The antibody Fv studied here covers a mixed surface on the KEOPS complex Pcc1-like subunit from Halobacteria: a partly hydrophobic stretch of helix, a neighboring strand with accessible backbone, and a spread of mostly acidic side chains. All structures and outcomes are computed, not measured, with each swap judged by how a predictive model scores the interface.

Target: MNRQTATVVATLTVRVPLGASGSLVDGAARVVDRTGAVARLEELTVRTVAPGLNDTTVDCRVRFEPADDASDERVRARLEDGVGVLAVEAVDSVEGDPPVVDTDPVRTG

Starting design: VH: QVQLVQSGAEVKKPGASVKVSCKAFGYTFTSDYIHWVRQAPGQGLEWVGWIDAYKGRTRYAQKFQGRVTMTRDTSISTAYMELSRLRSDDTAVYYCARAKKYIKRILDSWGQGTMVTVSS VL: DIQMTQSPSSVSASVGDRVTIACQASQYIGLQLNWYQQRPGKAPQLLIYAAILLRSGVPSRFSGSGSGTDFTLTINSLQPEDFATYYCQQGDSDPLTFGGGTKLEIK

In silico complex, binder last:
Amino acid sequence: MNRQTATVVATLTVRVPLGASGSLVDGAARVVDRTGAVARLEELTVRTVAPGLNDTTVDCRVRFEPADDASDERVRARLEDGVGVLAVEAVDSVEGDPPVVDTDPVRTG
Amino acid sequence: QVQLVQSGAEVKKPGASVKVSCKAFGYTFTSDYIHWVRQAPGQGLEWVGWIDAYKGRTRYAQKFQGRVTMTRDTSISTAYMELSRLRSDDTAVYYCARAKKYIKRILDSWGQGTMVTVSS
Amino acid sequence: DIQMTQSPSSVSASVGDRVTIACQASQYIGLQLNWYQQRPGKAPQLLIYAAILLRSGVPSRFSGSGSGTDFTLTINSLQPEDFATYYCQQGDSDPLTFGGGTKLEIK
């Protein structure tokens, strides 16, 4: 029996204005959250940060529940159309969250 | 302002169990994660596990698997950590700490700590 | 598990000094490194996240640098309240792992 909701993992580059409220990560999360592709943002991992004159460019990997059951291509298009989204490098649909049992202790990059 | 308030100090004998509580204030409890981290006297920090306050899902360090249970009661914004079959090397201060939902491995607010002493 | 090696284990310094603390991960973690300050008898407090980003309210004399496996916390112009123990922590994967700590003592 499959109880998992669909989950998307995407890699993208976003622009966070210097005046944005909260931390830089909060700003990046809002950019992703506002794209219309995202029902619930589950995880955001900062990969690189590039300061600019009026904003900071953040390359990040995100994990989220999609707003609907659209294909990866449609999800990508919605992310790409988001205000503050500069690039989308990858979009993959995956099984939902893993079981809540302890996992292997080692995680690899 | 985020605040985590923990239950008081405990003294236990080997073989017993302890349950520590962590009550959250100043944020939406169900949107975030609660981690538990312990510190033996004079030692460093050791991660015990986390609970997703919304879904109740948990992850435990392998060292504690089978002895620790993390739960929460969303109606009173409270997380719990229960550690069973206590031994003297479980003597430590136990901290709860909050992580925001999308940055779940950054511990941005900590409780005051609960001293658990295990002695014969 | 990702092992975090922190050095030095202790350092003695005076108010006004500059101190650097090193942290090394056993494998690549990108920017997923956090720094905490723990004053005696108190809970840890987050200083720096994502290796380089200061938490709101943290004085600018604190800075973080590094990426990948090698990271540094720098404290410029030490103040009396900075004498504490400092921990790095990787946030790349479960289990979360901490460095052994660096105790910063007044000379």

Numbering is sequential along each chain. At the start, VH Tyr102 in CDR-H3 lies against target Val25, Ala29, Leu41 and Glu43, hydrogen-bonds to Asp26, and pairs its backbone with that of Leu44. Basic VH side chains form salt bridges around it, while VL covers target Leu24, Val25 and the far part of the strand.

Round 1 changes VL Gln27 in CDR-L1 to Trp and VL Tyr49 in the framework to Trp. The variant is predicted to bind worse than the start. VL Gln27 has no stable contact, but VL Tyr49 rests on target Val25, where a larger ring may fit poorly. The variant cannot be placed reliably, so its contacts are unknown.

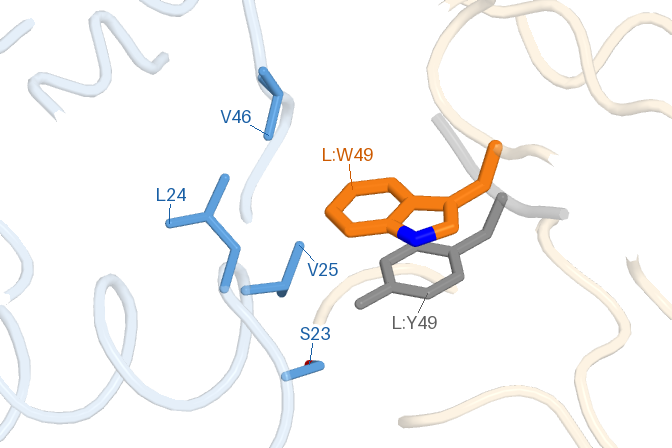
VL Tyr49 to Trp, with the old side chain gray, the new one orange, and target Ser23, Leu24, Val25 and Val46 blue. Each close-up shows one of several predicted models, with close polar atoms joined by dashes; the text counts only contacts that most of the models share.

Round 2 swaps VH Ser31 to Asp in CDR-H1, with VH Ile103 to Leu and Lys104 to Arg in CDR-H3. The calculation favors the set, which becomes the running best. VH Leu103 keeps the hydrophobic contact with target Val25, VH Arg104 still only grazes target Glu43, and VH Asp31 now brushes target Arg40. The pose shifts and VH Tyr102 leaves Val25; the contacts do not readily explain the gain.

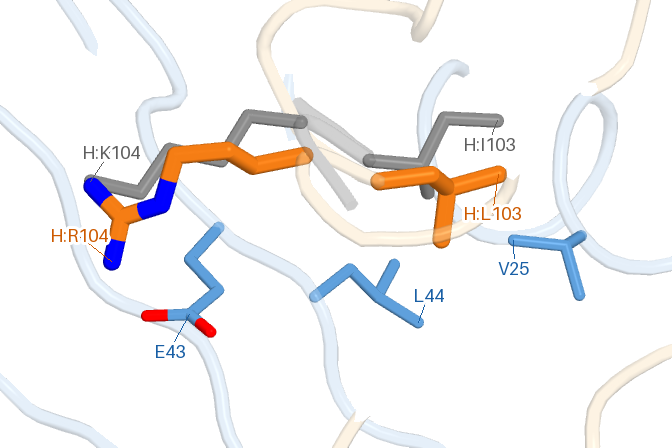
VH Ile103 to Leu and Lys104 to Arg beside target Val25, Glu43 and Leu44.

Round 3 combines VH Thr58 to Lys in CDR-H2, VH Tyr102 to Trp, and VL Leu53 to Ile in CDR-L2. It is far inferior by the score, and no dependable pose emerges. An indole may crowd the tyrosine's site between helix and strand, or the β-branched isoleucine may spoil packing on target Leu24.

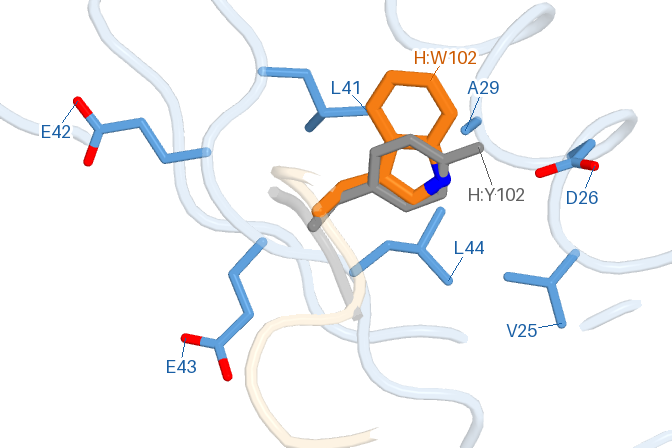
VH Tyr102 to Trp among target Val25, Asp26, Ala29 and Leu41.

Round 4 tries VH Tyr102 to Phe, VH Leu103 to Met and VL Leu53 to Gly. This design is expected to be a much weaker binder. Its placement is uncertain, but phenylalanine lacks a hydroxyl to offer target Asp26, and glycine has no side chain to cover target Leu24.

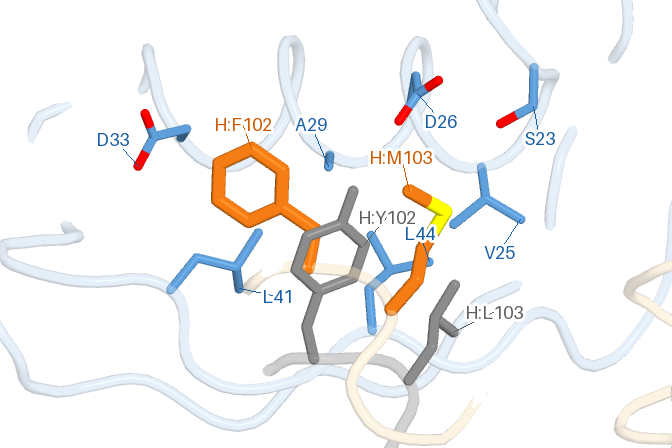
VH Tyr102 to Phe and Leu103 to Met near target Val25, Asp26 and Leu41.

In round 5, VH Thr58 to Gln and Tyr102 to Pro accompany VL Leu31 to Lys in CDR-L1 and VL Tyr49 to Ala. The set is computed to be highly unfavorable, with no trustworthy pose. Proline cannot donate a backbone hydrogen bond and probably disrupts pairing with target Leu44. The VL swaps also replace side chains that cover target Val46 and Val25.

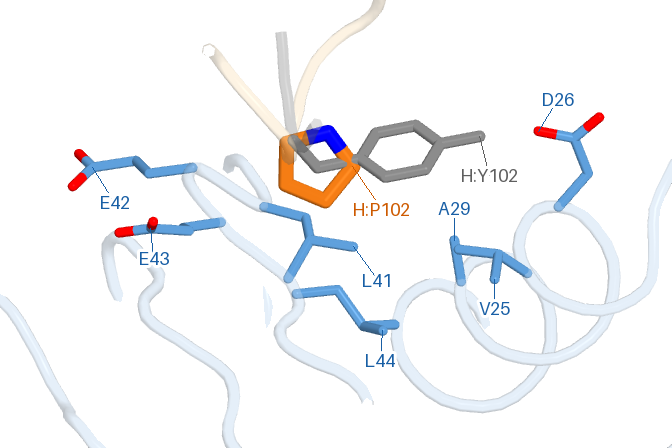
VH Tyr102 to Pro, laid onto the earlier pose, near target Asp26 and Leu44.

Round 6 changes VH Asp31 to Lys, Arg59 to Phe in CDR-H2, Tyr102 to Glu and Leu103 to Lys. Binding is predicted to be far worse, and the pose is unresolved. Charges replace two side chains that lie on hydrophobic surface, and the glutamate would likely be repelled by target Asp26 and Glu43.

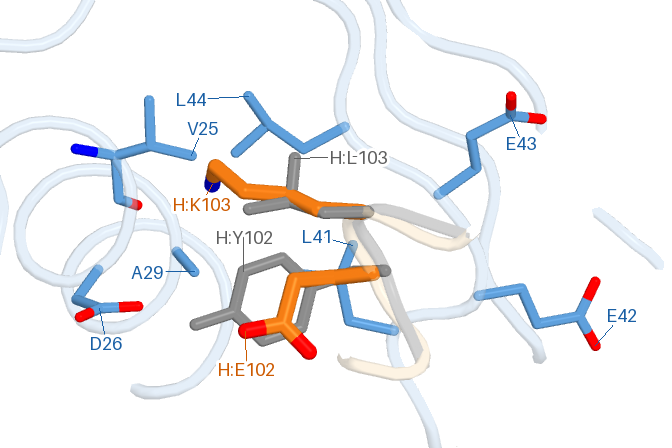
VH Tyr102 to Glu and Leu103 to Lys, laid onto the earlier pose, near target Val25, Asp26 and Glu43.

Round 7 returns VH Asp31 to Ser and swaps VL Tyr49 to His and Leu53 to Val. The calculation strongly disfavors this design and cannot position it reliably. In the running best, VL Tyr49 hydrogen-bonds to target Ser23 and, with VL Leu53, covers target Val25 and Leu24. Shorter side chains may not reach this patch.

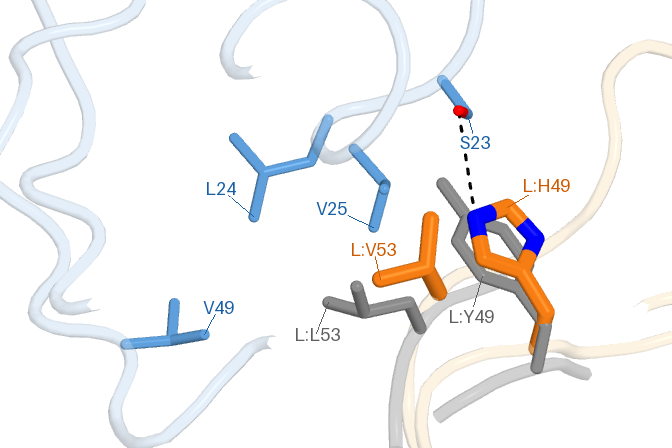
VL Tyr49 to His and Leu53 to Val beside target Ser23, Leu24 and Val25.

Round 8 pairs VH Asp32 to His in CDR-H1 with VL Ile52 to Val in CDR-L2. Predicted binding is about the same, and the running best stands. Neither residue at VH 32 holds a contact. The valine loses the isoleucine's contact with target Val49, which suggests that this contact matters little here.

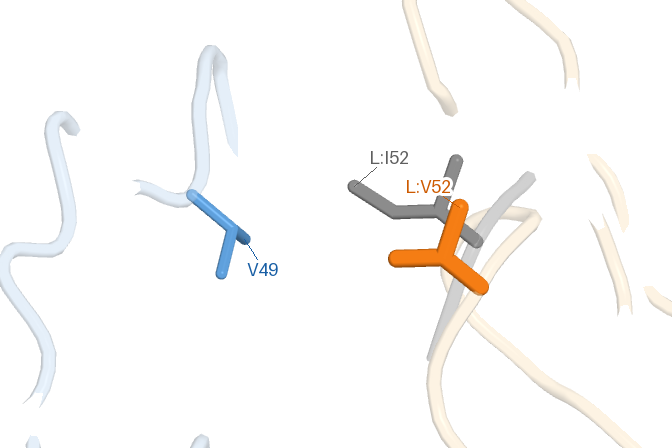
VL Ile52 to Val near target Val49.

Round 9 repeats VH Asp32 to His, adding VH Ala53 to Pro and Lys55 to Arg in CDR-H2 and VH Lys101 to Arg in CDR-H3. The result is expected to be a stronger binder and is carried forward. Both lysines only skim the target. In the shifted pose, VH Arg55 forms salt bridges with target Glu42 and Glu65, while VH Arg101 lies against target Arg40 and hydrogen-bonds to the Leu41 backbone. Arginine's reach and multiple donors plausibly outweigh the nearness of both new charges to Arg40. VH His32 and Pro53 make no stable contact but could contribute indirectly.

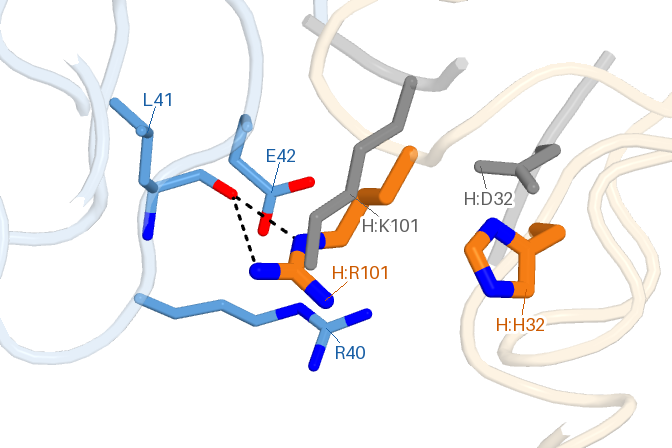
VH Lys101 to Arg and Asp32 to His with target Arg40, Leu41 and Glu42.

Round 10 swaps VH Tyr54 to Asn and Arg55 to Ser in CDR-H2, and VL Tyr28 to Leu and Leu31 to Tyr in CDR-L1. By the score it is far inferior, and its pose is in doubt. The small VH replacements probably forfeit the ring's packing on target Arg40 and the salt bridges to Glu42 and Glu65. The VL positions have little contact to lose.

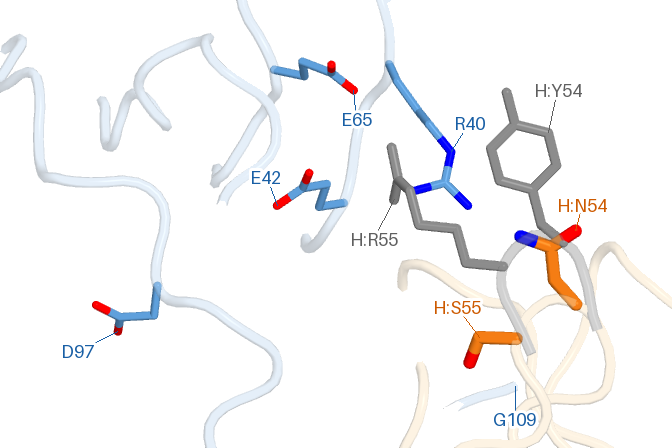
VH Arg55 to Ser and Tyr54 to Asn near target Arg40, Glu42 and Glu65.

Round 11 changes VH Ile106 to Thr in CDR-H3 and VL Gly91 to Ala in CDR-L3. The pair is computed to be favorable and joins the running best. Neither position has a stable target contact before or after. The pose shifts, however, and VH Tyr102 trades packing on target Leu44 for packing on Val25, so the swaps may act through loop positioning.

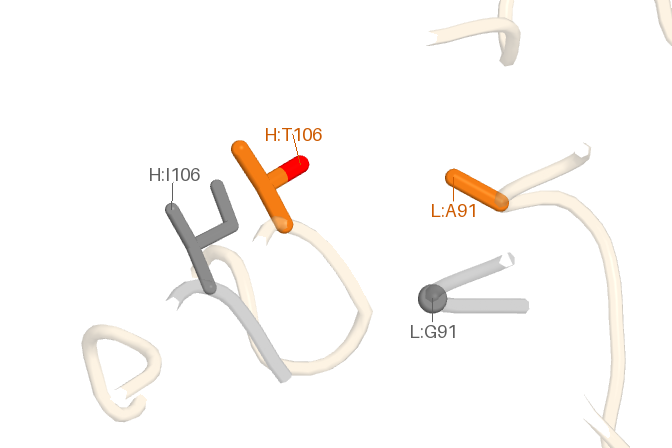
VH Ile106 to Thr and VL Gly91 to Ala, with no target residue near enough to draw.

Round 12 tries VH Arg55 to Met, Arg101 to Gly and Tyr102 to Leu, with VL Ala50 to Ile in CDR-L2. The variant is predicted to bind worse. VH Met55 exchanges the salt bridge to target Glu65 for contacts along Asp97 to Val100, and VH Gly101 loses hold of the strand. VH Leu102 keeps the backbone pairing with target Leu44 but no longer engages the helix. VL Ile50 rests on target Val46, as the alanine does. The new contacts apparently fail to repay the losses.

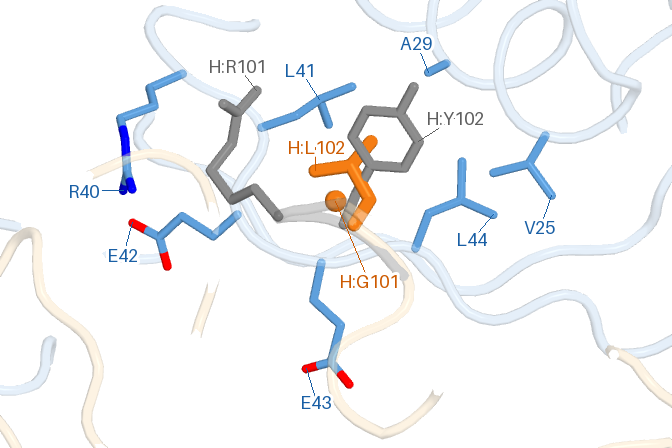
VH Tyr102 to Leu and Arg101 to Gly near target Val25, Arg40, Leu41 and Leu44.

Round 13 swaps VH Lys100 to Arg in CDR-H3 and returns VL Ala91 to Gly. The calculation disfavors the pair, even though the arginine forms a salt bridge with target Asp26, where the lysine merely rests. VL 91 still makes no stable contact. A benefit from alanine there would fit round 11, but neither round isolates it.

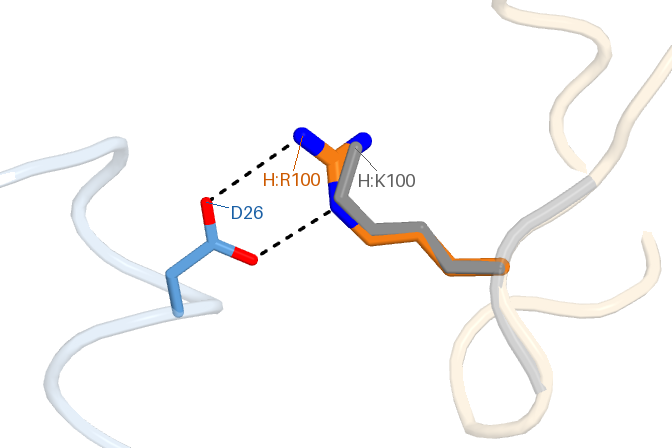
VH Lys100 to Arg beside target Asp26, with the old binder laid onto the new pose.

Round 14 combines VH Tyr54 to Phe, Gly56 to Ala in CDR-H2 and Tyr102 to Phe with VL Leu31 to Tyr. A much weaker binder is expected. Both phenylalanines preserve the ring packing, and VL Tyr31 settles on target Arg47. Yet VH Phe102 loses the hydrogen bond to target Asp26, VH Leu103 leaves target Val25, and VL Leu53 leaves target Val49. The missing hydroxyl is a plausible cause, although the other swaps may share the cost.

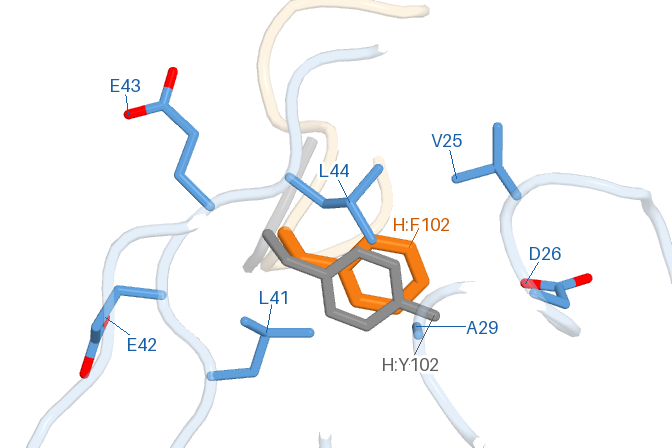
VH Tyr102 to Phe among target Val25, Asp26, Ala29 and Leu41.

Round 15 changes VH Thr30 to Ser in CDR-H1, Arg57 to Lys in CDR-H2 and Arg101 to Asp, plus VL Leu31 to Ile. These swaps are computed to be very unfavorable. VH Lys57 keeps the salt bridge to target Asp97, and VL Ile31 gains packing on the strand. VH Asp101, however, gives up the arginine's strand contacts and sits near target Asp26. Repulsion may explain why VH Lys100 and Tyr102 both lose contact with that residue.

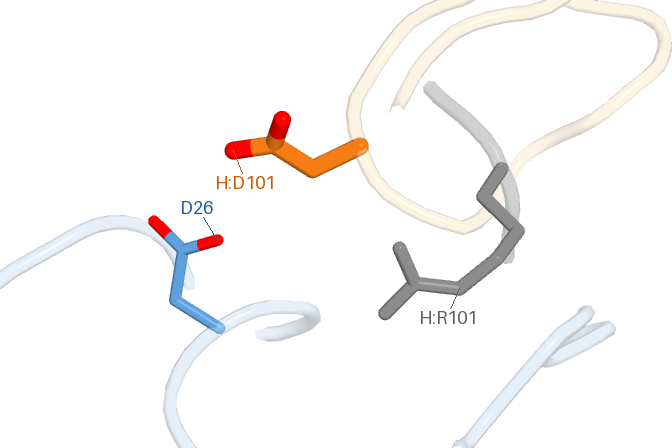
VH Arg101 to Asp near target Asp26, with the old binder laid onto the new pose.

Round 16 swaps VH Arg55 to Asn, VH Arg101 to Glu and VL Ile52 to Arg. The design is predicted to bind far worse and has no reliable placement. Asparagine cannot form the salt bridge to target Glu65, glutamate brings another acid toward an acidic surface, and arginine may suit target Val49 poorly.

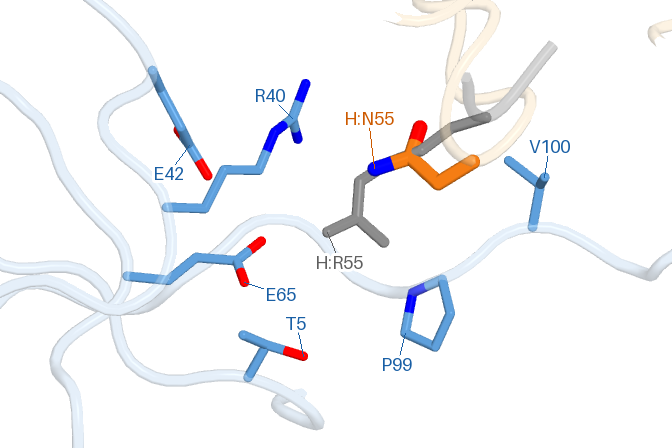
VH Arg55 to Asn near target Arg40, Glu42 and Glu65.

Round 17 tries VH Arg104 to Gly with VL Tyr49 to Trp and Leu53 to Ile. It is strongly disfavored by the calculation, and its contacts cannot be assigned. Glycine removes the salt bridge that VH Arg104 now makes with target Glu43, and the VL swaps may disturb the fit over target Leu24, Val25 and Val49.

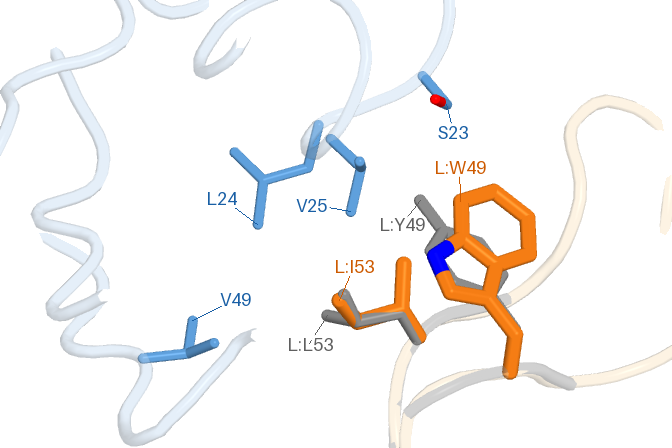
VL Tyr49 to Trp and Leu53 to Ile, laid onto the earlier pose, near target Leu24, Val25 and Val49.

The best design overall carries the swaps of rounds 2, 9 and 11. It has a confidently modelled interface and is predicted to bind far better than the start.

Final design: VH: QVQLVQSGAEVKKPGASVKVSCKAFGYTFTDHYIHWVRQAPGQGLEWVGWIDPYRGRTRYAQKFQGRVTMTRDTSISTAYMELSRLRSDDTAVYYCARAKRYLRRTLDSWGQGTMVTVSS VL: DIQMTQSPSSVSASVGDRVTIACQASQYIGLQLNWYQQRPGKAPQLLIYAAILLRSGVPSRFSGSGSGTDFTLTINSLQPEDFATYYCQQADSDPLTFGGGTKLEIK

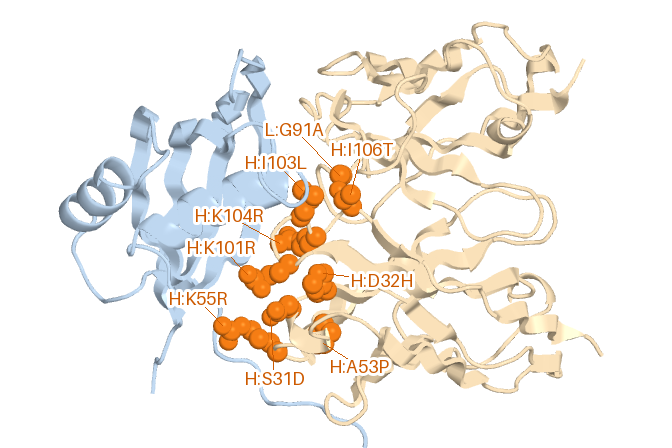
The final complex, with the target pale blue, the binder pale orange and the changed side chains as orange spheres.

Against this target, the predictions favor a tyrosine at VH 102 that spans helix and strand, hydrogen-bonding to target Asp26 and the Leu44 backbone. Around it they favor basic side chains: VH Arg55 for target Glu65, VH Arg57 for target Asp97, VH Arg104 and Arg105 for target Glu43, and VH Arg101 along the strand, with VH Tyr54 resting on target Arg40. The hydrophobic target residues Leu24, Val25 and Val49 are best covered by VH Leu103 and VL Tyr49 and Leu53. Although swaps come in groups, every variant replacing VH Tyr102, VL Tyr49 or VL Leu53 is disfavored, even when the replacement is conservative. The predictions therefore argue for keeping those three, and for avoiding acids at VH 101 and 102 and the loss of the arginines that meet the target's carboxylates.